The target was a YdhG-like domain-containing protein from Deinococcus, possibly a single domain of it, and the binder was a helical miniprotein of 86 residues.

Target sequence: MPAEDFPRIYDRLKKILQKYEGVLTEHQSPTFTLDKESYGLRDPHNDGSAGFFGATVIQSKYVSFYLMPVYLEPGLLKDISPELKKRMQGKSCFNFKTYDEGLLDELDRLTEVGFAYYEAFHLVQPEPQT

Starting binder sequence: SFEELVEKLRNAESDDDYDRYFNAILDLFDEILKEKGVTIQELPGGVALAPSIFYYNMVFRMSGDEEARDELIEAAKAFYEALEAQ

The predicted pose of the binder on its target:
């Protein structure tokens, strides 16, 4: 039963991230292999690990959603629901075993705010001037 | 204690142990950031090192790639050095 929800959860989480493909680009990594469902985004001007924005990955026990901005700015988490908070593992990852539209909608809104912070600090800030 | 956590992370054999030690390192970073009164954005190299740490964490958790664990550790050491310099 939980594993049967994973493709549906993954599809929804991927759609959350896909909203930003016009500004961010898909992360091409050997780790995103054909036998593991995964999707990641990076800063198009930084093709290394430092450009990582977020990803969704089907794992054996849950579907993971990684969102870098919530670690860069933990204040983003101050108003999230207790139910979404319970899905967090670590400082930037959310794990889901069952499909919950309300939690995924909340995560969608959190991702939008997170993208704004990421954009301000990773994409549009001018280079330091001497 | 950072050195001890790195050794434990390097030698962790299960996902639960790995996650425990990774999270303990992040908790330590959070404590130092709060103590010093600095944000990651103010930390030299922080906006590059933090994404790298989480990227390699994801890669290791997806694949077990030991090179990713090594890269994570190197980025975490650099982050810690930057914190201590504050």
């Amino acid at each position: 039963m939980p594993a049967e929800d994973f493709p549906r959860i993954y599809d929804r989480l991927k759609k959350i991230l896909q909203k930003y493909e016009g500004v961010l680009t898909e992360h091409q990594s050997p780790t995103f292999t054909l036998d593991k469902e995964s999707y990641g985004l990076r800063d198009p001007h930084n093709d290394g690990s430092a450009g990582f924005f977020g990803a969704t990955v089907i794992q054996s026990k849950y579907v993971s959603f990684y969102l870098m901005p919530v670690y860069l700015e933990p204040g983003l988490l101050k108003d999230i629901s207790p139910e979404l908070k319970k899905r967090m593992q670590g400082k930037s990852c959310f794990n889901f075993k069952t499909y919950d539209e309300g939690l995924l909608d909340e995560l969608d809104r959190l991702t939008e705010v997170g993208f704004a912070y990421y954009e301000a600090f990773h994409l549009v800030q001018p280079e330091p001037q001497t | 204690s950072f050195e001890e956590l790195v050794e434990k992370l390097r030698n962790a054999e299960s996902d639960d142990d790995y996650d425990r030690y990774f999270n303990a390192i992040l908790d330590l970073f959070d404590e130092i950031l709060k103590e010093k009164g600095v944000t990651i954005q103010e930390l030299p190299g922080g906006v590059a090192l933090a994404p790298s740490i989480f990227y390699y964490n994801m890669v290791f958790r997806m694949s077990g790639d030991e090179e990713a664990r090594d890269e994570l550790i190197e980025a975490a050491k650099a982050f810690y050095e930057a914190l201590e310099a504050q």

The site on the target combined strand residues (Ala55, Val57, Tyr66), helical residues (Met68, Tyr71, Leu72, His122) and loops carrying Phe32, Ser49, Phe52 and Lys91. The binder met it mainly through its second and third helices and the loop between them. All structures and binding outcomes described here were computed rather than measured.

## Mutant 1: Phe54Ala

Phe54Ala left predicted binding about level with the starting design. In the binder's third helix, Phe54 had packed against the target's Phe52, Met68, Tyr71 and Ser92. Alanine reached only Met68, while binder Asn23 gained a hydrogen bond to the backbone of target Gly90. The ring seemed dispensable despite its broad contact, but the change was not kept.

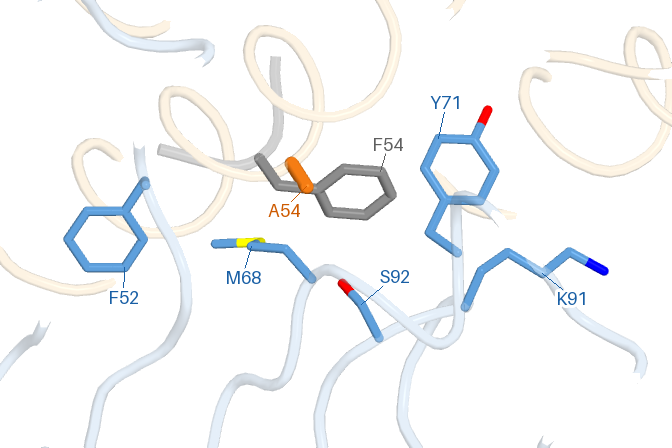
Phe54Ala near target Phe52, Met68 and Tyr71, with the old side chain gray, the new one orange and target residues blue. Throughout, dashed lines are the polar contacts of just the one model drawn; the description keeps to bonds found in a majority of the models.

## Mutant 2: Ala50Met

Once Ala50Met was made, the modelled interaction was weakened. The binder's Ala50, in the third helix, had rested on target Tyr71. Methionine touched both Tyr71 and Leu72, so the added contact did not explain the decline; the longer side chain may have fitted awkwardly. Alanine stayed.

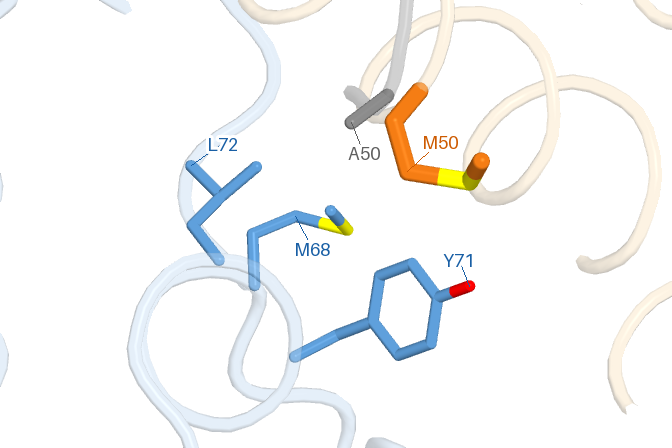
Ala50Met beside target Met68, Tyr71 and Leu72.

## Mutant 3: Met58Lys

Met58Lys was predicted to be strongly unfavorable for binding. From the third helix, Met58 had nestled among the target's Phe32, Phe52, Ala55 and Tyr66. With lysine, the binder could not be placed reliably. Burying a charge in this largely nonpolar pocket probably cost too much, and methionine was retained.

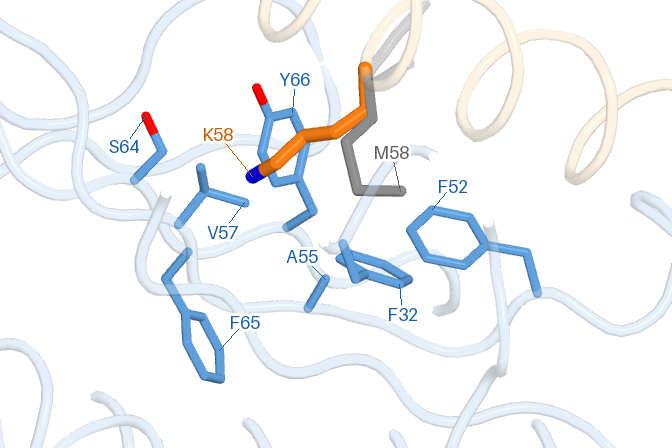
Met58Lys laid onto the earlier design's pose, among target Phe32, Phe52, Ala55 and Tyr66.

## Mutant 4: Leu26Val and Phe54Glu

Leu26Val with Phe54Glu made little difference to predicted binding. In the second helix, valine lay against target Lys91 as leucine had. Binder Glu54 gave up the target's Phe52 and Tyr71, but touched Tyr66 and Met68 and hydrogen-bonded to Ser92. That polar partner may have helped accommodate the charge. Neither change was carried forward.

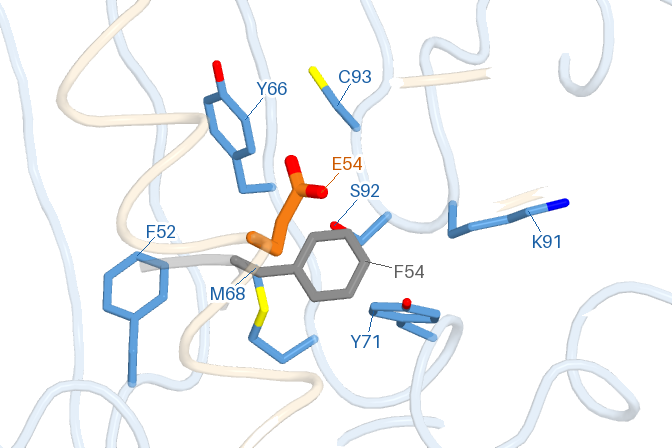
Phe54Glu near target Tyr66, Met68 and Ser92.

## Mutant 5: Asn23Asp and Met62Gln

With Asn23Asp and Met62Gln in place, the computed interaction was essentially preserved. Asn23, in the second helix, had only grazed target Gly90; aspartate hydrogen-bonded to that backbone and to Gln89. In the third helix, Met62 had packed on target Thr31, Phe32 and Val57, whereas glutamine merely brushed Leu34, Val57 and Gln59. Gain and loss may have cancelled, and the starting design remained the best so far.

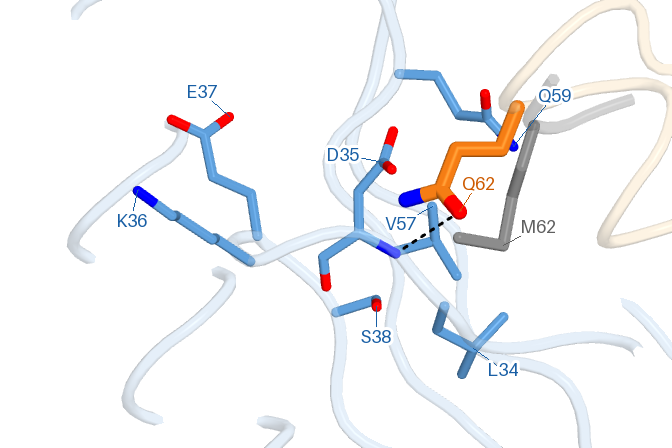
Met62Gln near target Leu34, Val57 and Gln59.

## Mutant 6: Pro51Ser

Pro51Ser was favorable for predicted binding. In the third helix, proline had touched the target's Ala50 and Met68, and serine kept only Ala50. However, the neighboring binder Ser52 gained a backbone-to-backbone hydrogen bond with target Ser49, and binder Asp30 reached target Lys91. Removing proline's rigid ring perhaps let the main chain settle against the target loop. This became the best design so far.

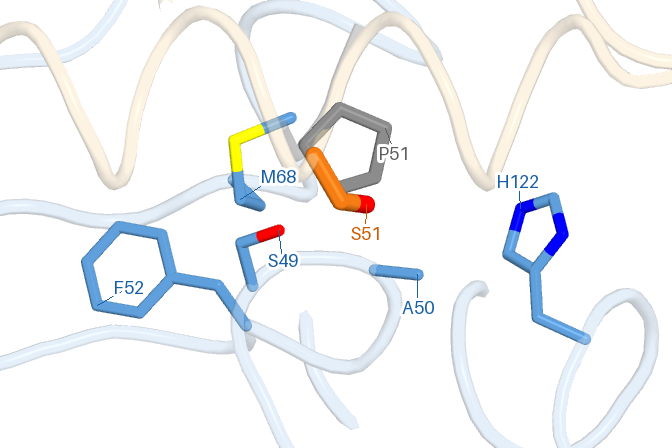
Pro51Ser beside target Ser49, Ala50 and Met68.

## Mutant 7: Val47Tyr and Met58Ala

Val47Tyr with Met58Ala fell far below the best design so far in predicted binding. In the third helix, Tyr47 extended valine's contact with target His122 to Leu72 and Phe121. Ala58 kept target Tyr66 but lost Phe52, and binder Ser52 lost its hydrogen bonds to the target backbone. An underfilled pocket was a plausible cause, though the bulky tyrosine could also have contributed. Both changes were dropped.

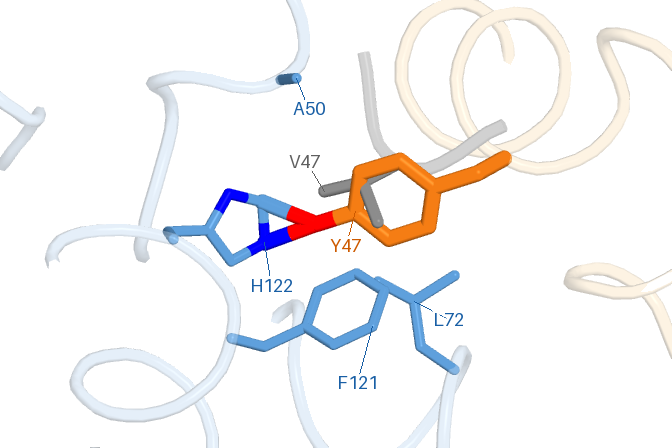
Val47Tyr against target Leu72, Phe121 and His122.

## Mutant 8: Phe54Thr and Glu67Ala

Once Phe54Thr and Glu67Ala were made, the predicted interaction was strengthened. Threonine kept the target's Phe52 and Met68 while releasing Tyr71 and Ser92. Position 67, in the binder's fourth helix, had no steady target contact before or after. Elsewhere, binder Val47 reached target Leu72, and binder Tyr55 hydrogen-bonded to target His27. Neither change could be credited alone, and both joined Pro51Ser in the best design so far.

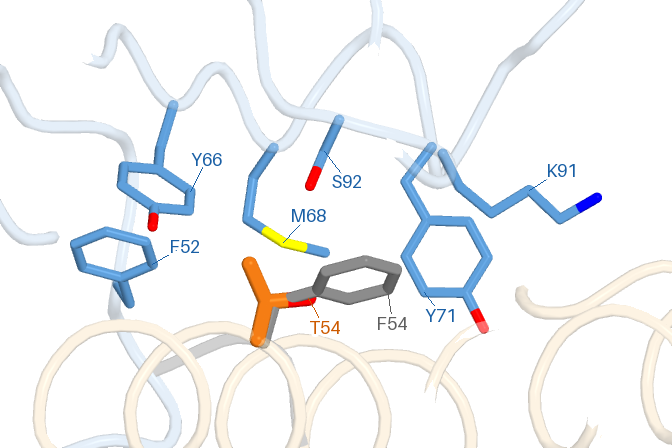
Phe54Thr near target Phe52, Met68 and Tyr71.

## Mutant 9: Leu26Lys

Leu26Lys was highly unfavorable for modelled binding. The binder's Leu26 had been lying against target Tyr71 and Lys91, and the mutant yielded no dependable binding geometry. Leucine can pack along the hydrocarbon stem of a lysine, whereas a second lysine brings a like charge that probably repelled it. Leucine stayed.

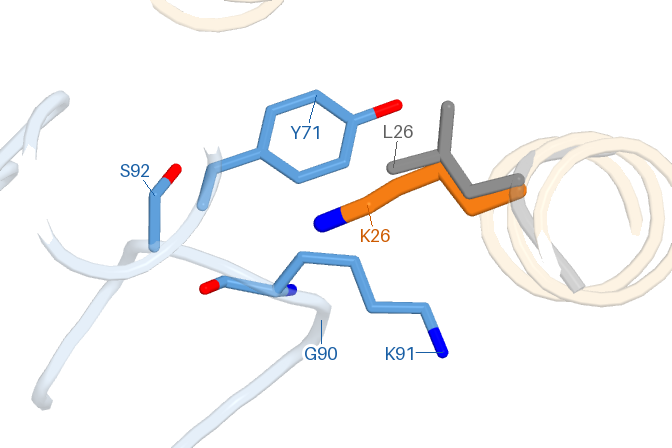
Leu26Lys laid onto the earlier design's pose, near target Tyr71 and Lys91.

## Mutant 10: Tyr55Asp

Tyr55Asp brought a steep drop in predicted binding. In the third helix, Tyr55 had packed against the target's His27, Ser49 and Phe52 and hydrogen-bonded to His27 and Ser29. With aspartate, the binder's placement became uncertain. A short, charged side chain presumably could supply neither the ring's surface nor the hydroxyl's reach, and the change was discarded.

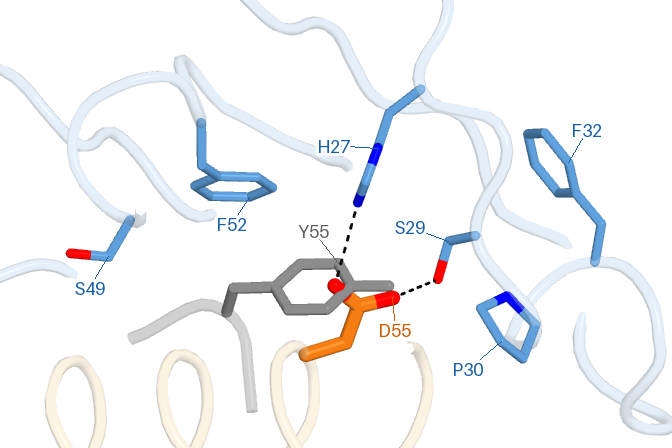
Tyr55Asp near target His27, Ser29, Ser49 and Phe52.

## Mutant 11: Ser52Leu

After Ser52Leu, the computed interaction was severely undermined. The binder's Ser52, in the third helix, had hydrogen-bonded to target Ser49 and the backbone of target Ala50. Leucine touched both residues but bonded to neither. This loop appeared to need a small polar partner, and serine was retained.

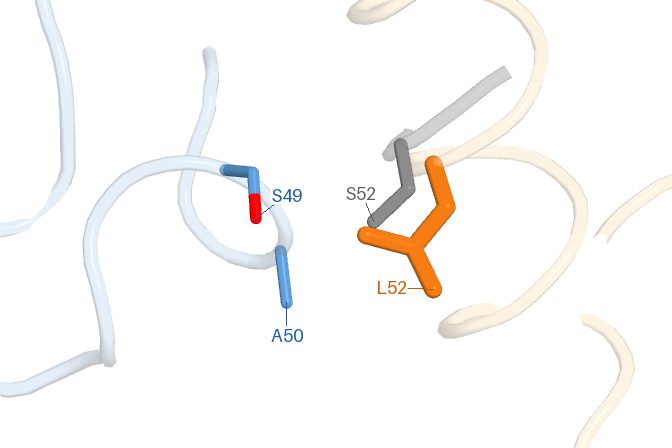
Ser52Leu against target Ser49 and Ala50.

## Mutant 12: Asp27Phe

Asp27Phe was predicted to be very unfavorable for binding. From the second helix, Asp27 had formed a salt bridge with target Lys91. Phenylalanine could not pair with that charge, and no convincing complex emerged. The salt bridge likely helped anchor this helix, so aspartate stayed.

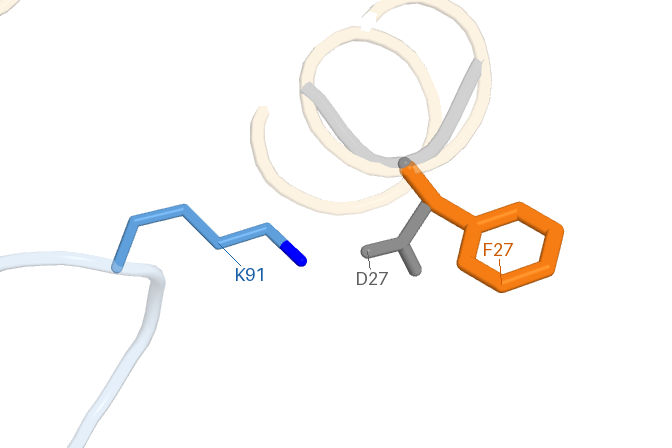
Asp27Phe laid onto the earlier design's pose, beside target Lys91.

## Mutant 13: Gln41Asn

Gln41Asn roughly matched the best design so far in predicted binding. In the binder's connecting loop, glutamine had hydrogen-bonded to target Tyr117 and the backbone of Leu72, and touched Phe121. The shorter asparagine bonded to Tyr117 and His122 instead. Either amide apparently found suitable partners, and glutamine was kept.

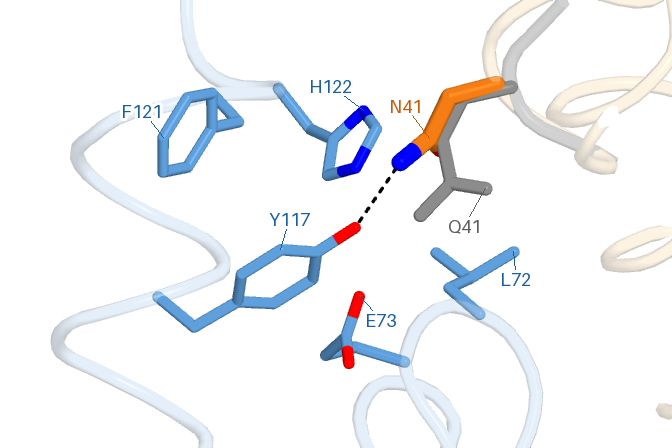
Gln41Asn among target Leu72, Tyr117, Phe121 and His122.

## Mutant 14: Leu26Tyr

Once Leu26Tyr was made, the predicted interaction was weakened. Tyrosine packed against the same target residues as leucine, Tyr71 and Lys91, so the contacts did not account for the loss. Taken with the earlier valine and lysine mutants, this suggested a preference for a modest aliphatic side chain. Leucine remained.

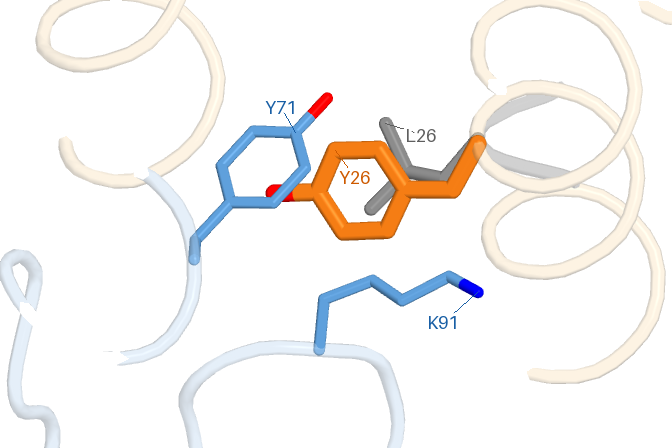
Leu26Tyr against target Tyr71 and Lys91.

## Mutant 15: Met58Ser and Val59Asp

Met58Ser with Val59Asp was sharply unfavorable for computed binding. Methionine had contacted the target's Phe32, Phe52, Ala55, Val57 and Tyr66, of which serine kept only Tyr66. Next door, binder Asp59 traded valine's packing on target Phe32 for hydrogen bonds to Ser29 and Thr31. These apparently could not replace the lost nonpolar contact, though each change's share was unknown. Neither was kept.

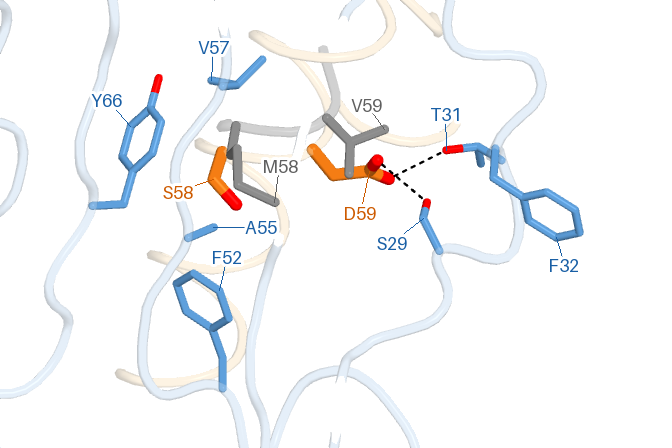
Met58Ser and Val59Asp near target Ser29, Thr31, Phe32, Phe52 and Tyr66.

## Mutant 16: Met62Arg and Asp65Met

Met62Arg with Asp65Met left predicted binding about where it was. Met62 had been packing on the target's Phe32, Leu34 and Val57. Arginine kept Val57, formed a salt bridge with Glu37 and hydrogen-bonded to the backbone of Ile58. In the following binder loop, Met65 reached target Phe32, where aspartate had made no steady contact. The new contacts seemingly only offset those lost, and the pair was set aside.

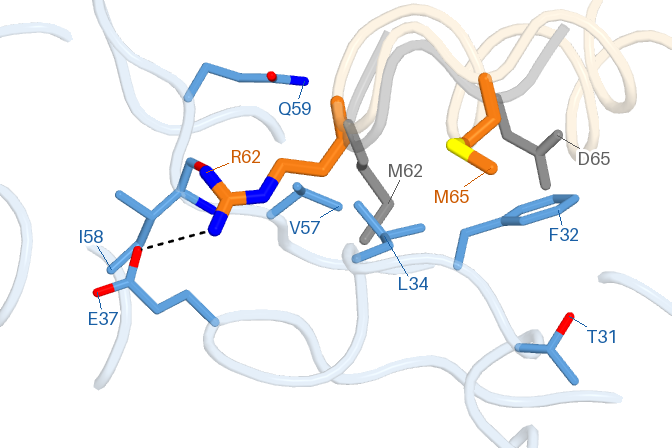
Met62Arg and Asp65Met near target Phe32, Glu37, Val57 and Ile58.

## Mutant 17: Met62Ser

With Met62Ser, the modelled interaction was strengthened. Serine gave up the target's Phe32 and Val57, kept Leu34, and hydrogen-bonded to Gln59 and, through its backbone, to Lys36. Binder Met58 and Ser63 gained contact with target Leu34 and Asp35, respectively, although binder Tyr55 lost its hydrogen bonds. Unlike the longer glutamine and arginine, serine may have let this end of the helix sit closer. The change was kept.

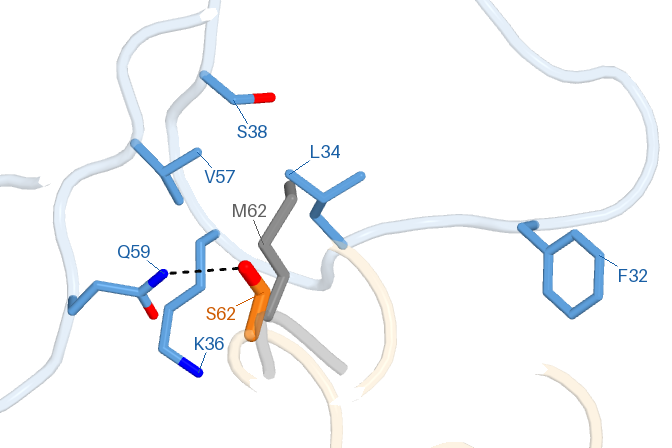
Met62Ser near target Leu34, Lys36 and Gln59.

## What the predictions favor

The best design overall carried Pro51Ser, Phe54Thr, Met62Ser and Glu67Ala. Its interface was modelled with confidence, and its predicted binding was far better than the starting design's.

Final binder sequence: SFEELVEKLRNAESDDDYDRYFNAILDLFDEILKEKGVTIQELPGGVALASSITYYNMVFRSSGDEAARDELIEAAKAFYEALEAQ

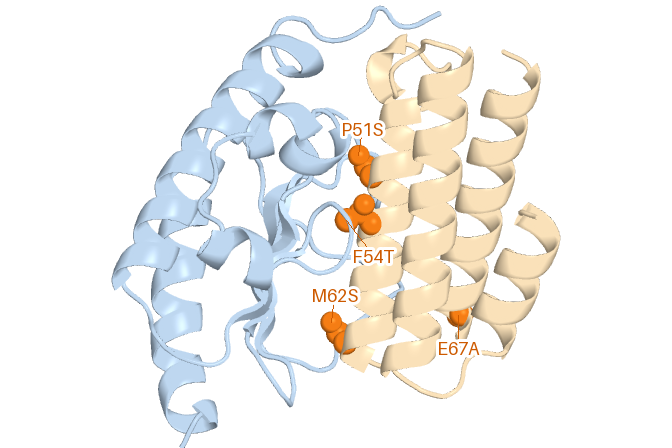
The whole final complex, with the target pale blue, the binder pale orange and side chains that differ from the start as orange spheres.

The predictions favored an interface carried by the binder's third helix. It wanted a long nonpolar side chain at 58 for the pocket around target Phe52 and Tyr66, tyrosine at 55 against target His27 and Phe52, and a small hydrogen-bonding residue at 52 for the target's Ser49 loop. In the second helix, aliphatic Leu26 and acidic Asp27 suited target Lys91.

Small side chains were favored at binder positions 50, 51 and 62: alanine at the first and serine at the others. Position 54 needed no aromatic ring, with threonine doing well alongside Ala67, and position 41 accepted either amide.

The changes to avoid were a charge at binder position 55 or 58, lysine or tyrosine at 26, extra bulk at 50, a hydrophobic replacement for Ser52 or Asp27, and probably any small residue at 58.